# Fitting a minibinder to limonene hydroxylase

This site on limonene hydroxylase is largely helical and rich in aromatic and aliphatic side chains. The chemical problem is to cover that uneven, oily surface with a small protein that must also fold in water.

Target sequence, possibly a single domain: MVGGSNVAFYKQLKAAGINLKKQTLMTISVTEDEIVGIGGENIAGAYACMKYFQSLDNPNNKAFVAAFKKMFGEKSVIGDVTQAAYLGPWLWKLTVEKAGSFDIDKIAVASGGVVFDKAPEGYVRIHNTNHHLWSRTRIGLAQEDGQFKVVYETPDLIEPNPFPVGYQ

Starting binder: QTPFEELFDFFAELAETVGMKDLKEMVDFFPVESPGFLFLMGLAAVPQDGMSPSVRRALRILKRLLEEKAEEYRRRHQ

All structures and binding effects here are computed, not measured. Each design mutates the current lead, initially the starting binder. Residues belong to the binder unless assigned to the target.

## Tyr6, Trp14 and Ser35

Problem: Are tyrosine in place of Glu6, tryptophan in place of Leu14 and serine in place of Pro35 tolerated without loss of affinity?

Solution: No, predicted affinity falls sharply. The original residues meet target Trp90, Trp92 and Val81, respectively. Larger rings might crowd the tryptophans, but no reliable binding pose emerges to confirm this.

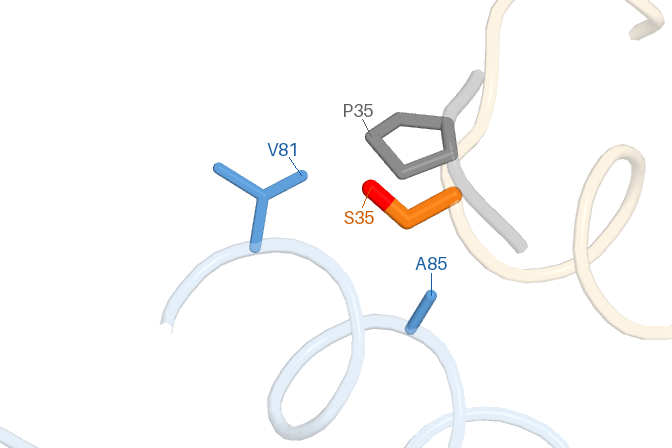
Serine (orange) in place of Pro35 (gray), overlaid on the earlier pose beside target Val81 and Ala85 (blue). Each close-up shows one of several predicted models, with close polar atoms joined by dashes; the discussion ignores those that don't recur across predictions.

## Leu4, Tyr36 and Lys46

Problem: How do leucine in place of Phe4, tyrosine in place of Gly36 and lysine in place of Val46 change affinity?

Solution: They are predicted to lower it greatly, leaving the binder's placement uncertain. Leucine may underfill Phe4's space among target Phe64, Phe68 and Tyr86, while lysine brings charge where valine touched target Met71 and Phe72.

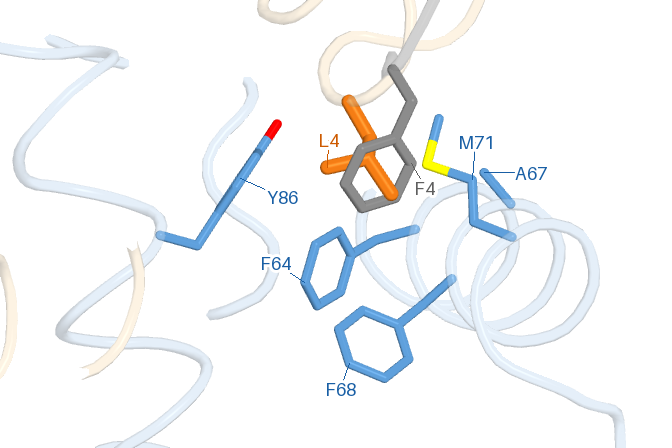
Leucine in place of Phe4, near target Phe64, Phe68 and Tyr86.

## Trp4, Tyr29 and Gln39

Problem: If I introduce tryptophan in place of Phe4, tyrosine in place of Phe29 and glutamine in place of Phe39, does binding go down?

Solution: Yes, modelled binding drops steeply. Each of three helices loses an interface phenylalanine, and no dependable complex results. Polar glutamine may poorly replace the ring against target Ala85 and Tyr86.

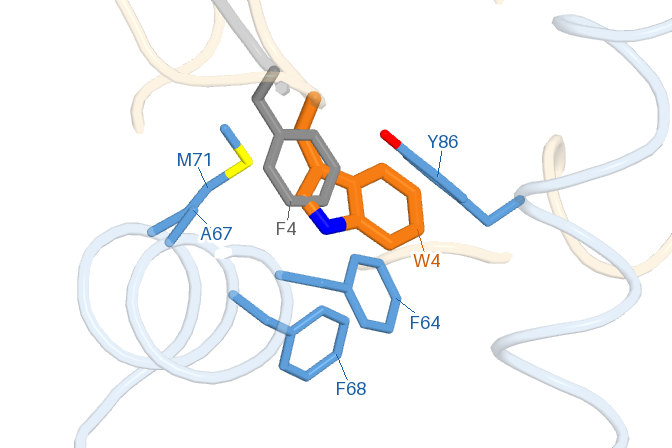
Tryptophan in place of Phe4, near target Phe64, Phe68 and Met71.

## Asp6, Tyr7 and Lys29

Problem: Could you say whether aspartate in place of Glu6, tyrosine in place of Leu7 and lysine in place of Phe29 favor binding?

Solution: No, the prediction is strongly unfavorable. The pose is unresolved, but tyrosine may crowd target Pro89 and Trp90, and lysine may suit target Trp92 and Ile104 poorly.

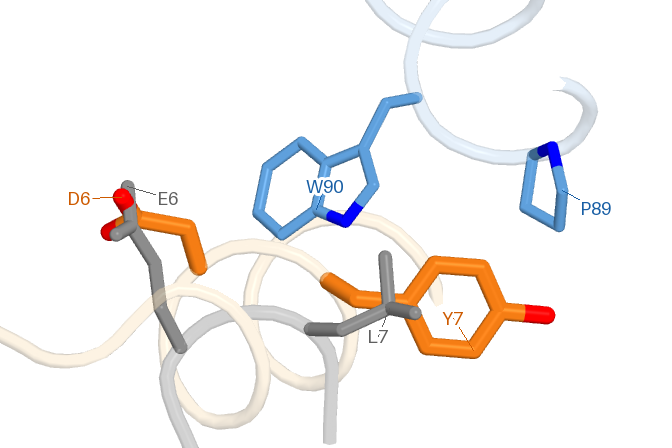
Tyrosine in place of Leu7 and aspartate in place of Glu6, near target Pro89 and Trp90.

## Arg6, Tyr29 and Ile30

Problem: Do arginine in place of Glu6, tyrosine in place of Phe29 and isoleucine in place of Phe30 hurt binding?

Solution: Yes, predicted binding suffers badly. Loop residue Phe30 lies against target Gly88 and Pro89, a fit that branched isoleucine may not reproduce. Without a trustworthy pose, the cause stays open.

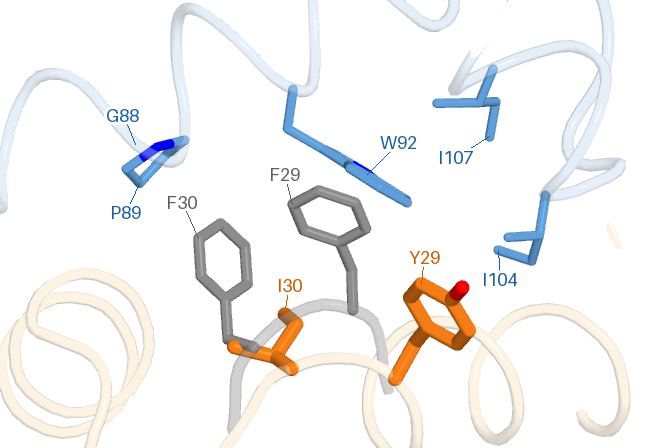
Tyrosine in place of Phe29 and isoleucine in place of Phe30, near target Gly88, Pro89 and Trp92.

## Ala25, Tyr29 and Arg42

Problem: Do alanine in place of Glu25, tyrosine in place of Phe29 and arginine in place of Gly42 leave binding better or worse?

Solution: Better, by prediction, and this becomes the current lead. In helix 3, Arg42 rests on target Phe72, which glycine only grazed, plausibly burying more surface. Ala25 keeps contact with target Phe102 while shedding a charge. Tyr29 holds target Trp92 and trades target Ile104 for Ile107, while Phe39 gains target Phe68. No mutation earns the credit alone.

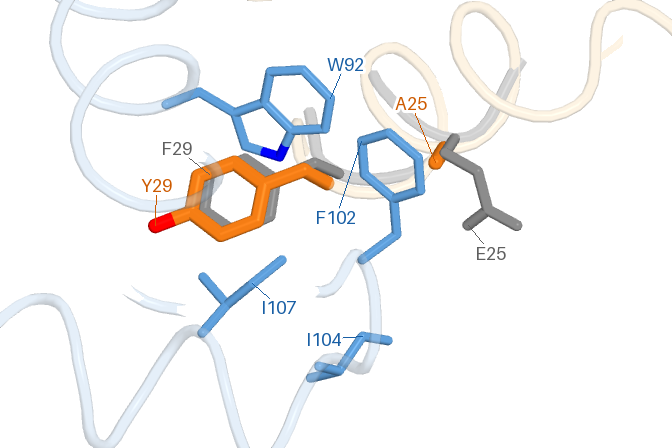
Tyrosine in place of Phe29 and alanine in place of Glu25, near target Trp92, Phe102 and Ile107.

## Asn6, Lys10 and Trp39

Problem: Are asparagine in place of Glu6, lysine in place of Phe10 and tryptophan in place of Phe39 tolerated?

Solution: No, much computed affinity is lost, and no convincing pose remains. Phe10 in helix 1 covers target Trp92 and Lys93, so lysine there may face charge repulsion.

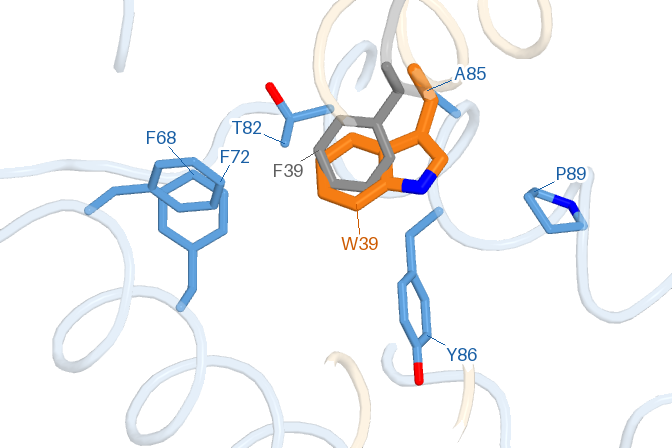
Tryptophan in place of Phe39, near target Phe68, Phe72 and Tyr86.

## Phe7, Trp29 and Trp39

Problem: How do phenylalanine in place of Leu7 and tryptophan in place of both Tyr29 and Phe39 change affinity?

Solution: Expected affinity falls greatly. Phe7 adds target Lys93, Trp29 adds target Ile104, and Trp39 trades target Thr82 for Pro89, which Phe11 no longer touches. The extra bulk may disturb neighboring packing.

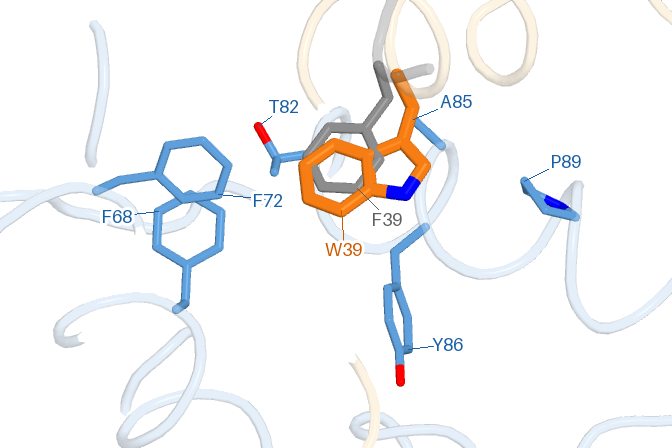
Tryptophan in place of Phe39, near target Thr82, Tyr86 and Pro89.

## Met3, Phe6 and Asp10

Problem: If I put methionine in place of Pro3, phenylalanine in place of Glu6 and aspartate in place of Phe10, does binding go down?

Solution: Yes, predicted binding plunges, with no settled pose. Pro3 only brushed the target, but Phe10 covered target Trp92, which short, charged aspartate probably cannot do.

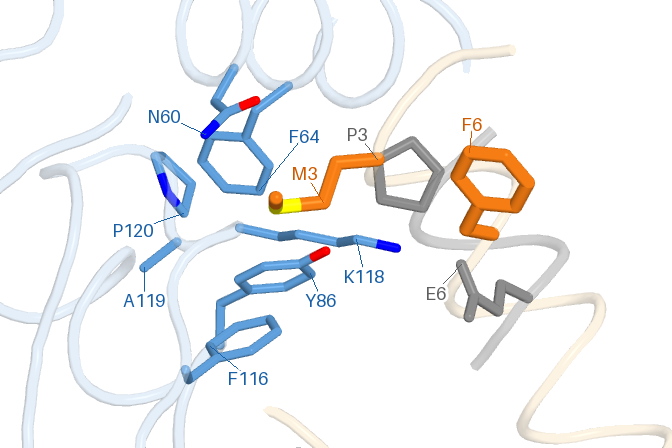
Methionine in place of Pro3 and phenylalanine in place of Glu6, with target Phe64, Tyr86 and Phe116.

## Ile29, Phe36 and Gln39

Problem: May I ask whether isoleucine in place of Tyr29, phenylalanine in place of Gly36 and glutamine in place of Phe39 are favorable?

Solution: No, they are computed to be highly unfavorable. Rings facing target Trp92 and Tyr86 disappear, and Phe36 may crowd target Ala85, though the new arrangement is uncertain.

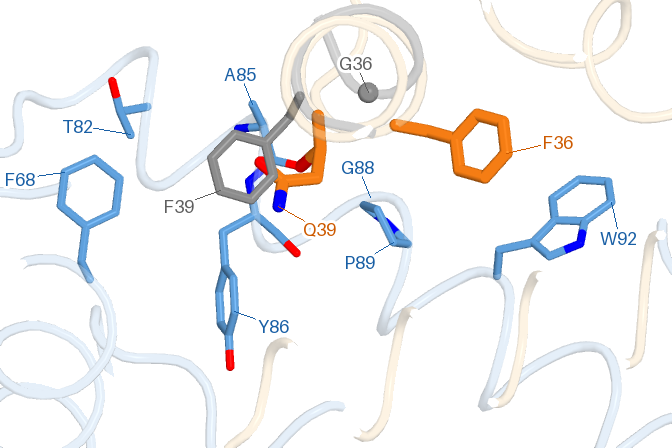
Glutamine in place of Phe39 and phenylalanine in place of Gly36, near target Ala85 and Tyr86.

## Met8, Trp10 and Val25

Problem: Do methionine in place of Phe8, tryptophan in place of Phe10 and valine in place of Ala25 hurt binding?

Solution: Yes, modelled binding weakens. Trp10 retains target Trp92 and Lys93, but Met8 only skims target Met71, and Val25 shifts from target Phe102 to Trp92, which Leu14 loses. Looser packing may be responsible.

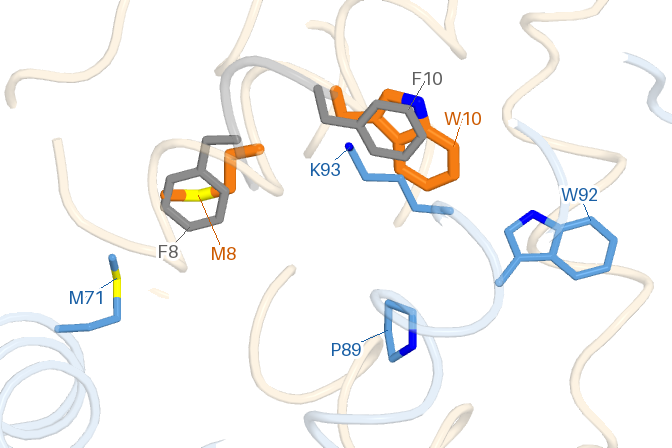
Tryptophan in place of Phe10 and methionine in place of Phe8, near target Met71, Trp92 and Lys93.

## Tyr4, Ile22 and Val35

Problem: Is binding better or worse with tyrosine in place of Phe4, isoleucine in place of Asp22 and valine in place of Pro35?

Solution: Far worse, by prediction. All three keep their partners. Thr2 and Ala25 lose contacts, while Val18 reaches target Phe102 and Glu6 forms a salt bridge with target Lys93. These shifts do not explain the drop.

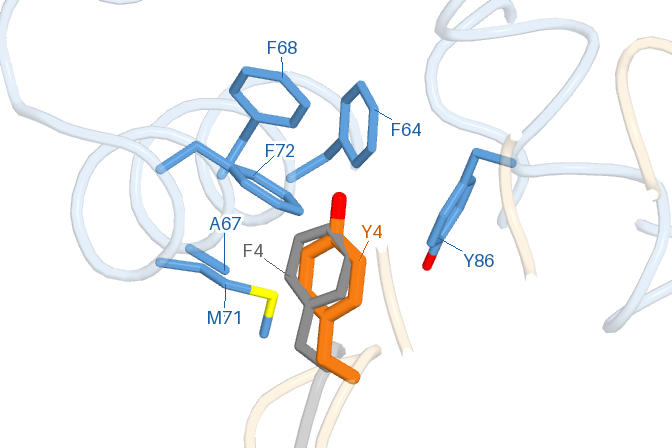
Tyrosine in place of Phe4, near target Phe64, Phe68 and Tyr86.

## Trp4, Thr25 and Leu39

Problem: Are tryptophan in place of Phe4, threonine in place of Ala25 and leucine in place of Phe39 tolerated?

Solution: No, the predicted affinity loss is large. Trp4 keeps its neighbors, but Thr25 scarcely reaches target Phe102. Leu39 loses target Phe68, Phe72 and Thr82, suggesting that leucine cannot span this patch.

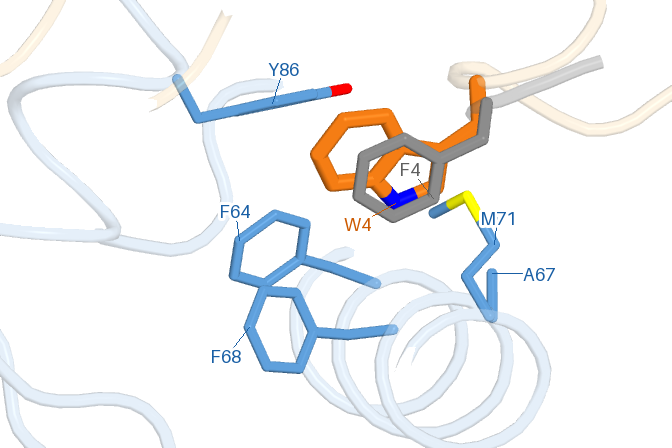
Tryptophan in place of Phe4, near target Phe64, Met71 and Tyr86.

## Met6, Asp10 and Tyr43

Problem: How do methionine in place of Glu6, aspartate in place of Phe10 and tyrosine in place of Leu43 change affinity?

Solution: Computed affinity declines sharply, without a credible pose. Leu43 only grazes the target in the current lead. Exchanging Phe10's ring for a charge beside target Trp92 is again a suspect.

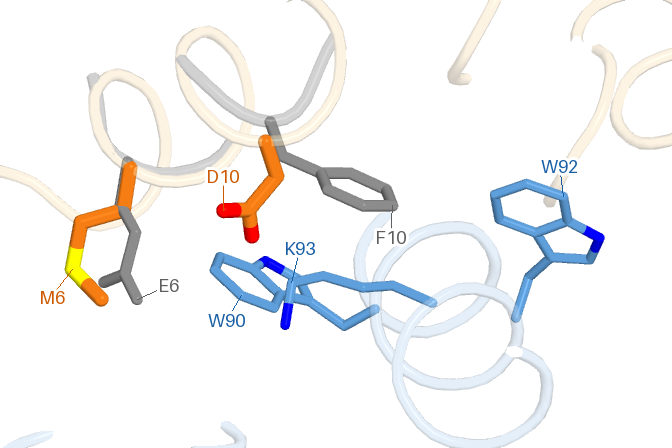
Aspartate in place of Phe10 and methionine in place of Glu6, near target Trp90, Trp92 and Lys93.

## Glu20, Phe29 and Gln38

Problem: If I introduce glutamate in place of Met20, phenylalanine in place of Tyr29 and glutamine in place of Leu38, does binding go down?

Solution: No, predicted binding goes up, making this the current lead. Phe29 keeps target Trp92 but loses target Ile107, and positions 20 and 38 make no lasting target contact before or after. The contacts leave the gain unexplained, though polar residues away from the interface may suit the binder's fold.

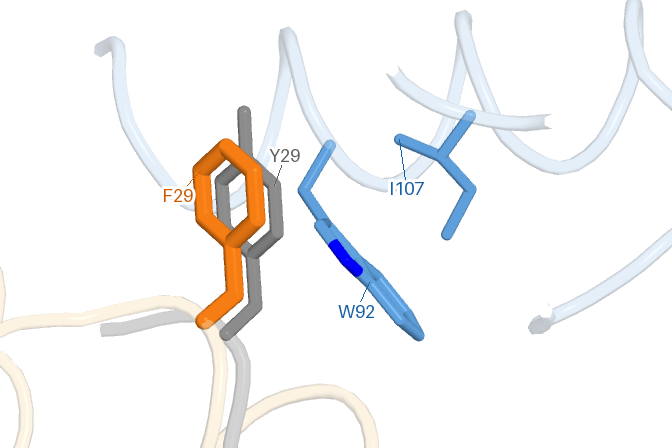
Phenylalanine in place of Tyr29, near target Trp92 and Ile107.

## Leu25, His40 and Glu46

Problem: Could you say whether leucine in place of Ala25, histidine in place of Leu40 and glutamate in place of Val46 are favorable?

Solution: No, modelled binding is much weaker, with no clear pose. Leu40 meets target Pro89, and Val46 meets target Met71 and Phe72. These nonpolar partners probably disfavor polar replacements.

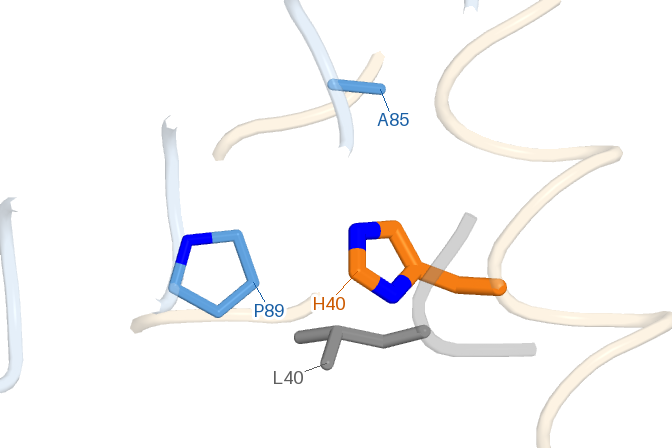
Histidine in place of Leu40, near target Ala85 and Pro89.

## What the target wants

The best design overall: QTPFEELFDFFAELAETVGEKDLKAMVDFFPVESPGFQFLMRLAAVPQDGMSPSVRRALRILKRLLEEKAEEYRRRHQ

It carries Glu20, Ala25, Gln38 and Arg42, with Phe29 restored, and is predicted to bind far better than the start.

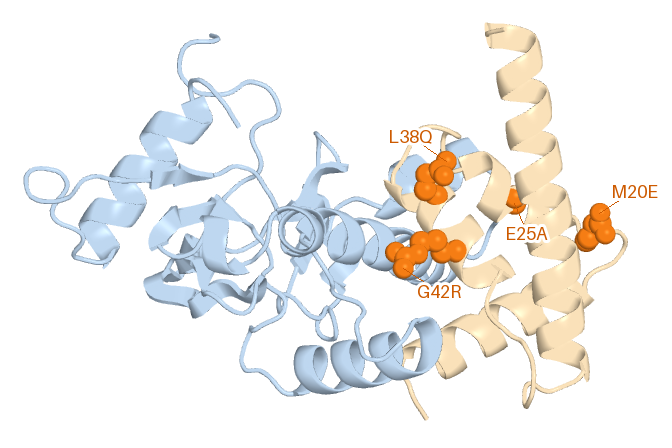
The final complex, with the target pale blue, the binder pale orange and side chains differing from the start as orange spheres.

Because mutations come in groups, individual preferences are inferences. The predictions favor phenylalanine at positions 4 and 39 against target Phe68 and Tyr86, and aromatic rings at 10 and 29 against target Trp92. They also favor nonpolar Leu7, Phe30 and Leu40 around target Pro89, small Ala25 beside target Phe102, Arg42 and Val46 on target Phe72, and polar residues at 20 and 38, off the interface.

They disfavor designs that put charge at 10, 29 or 46, replace Phe4, Glu6 or Phe39, or enlarge several already packed side chains at once.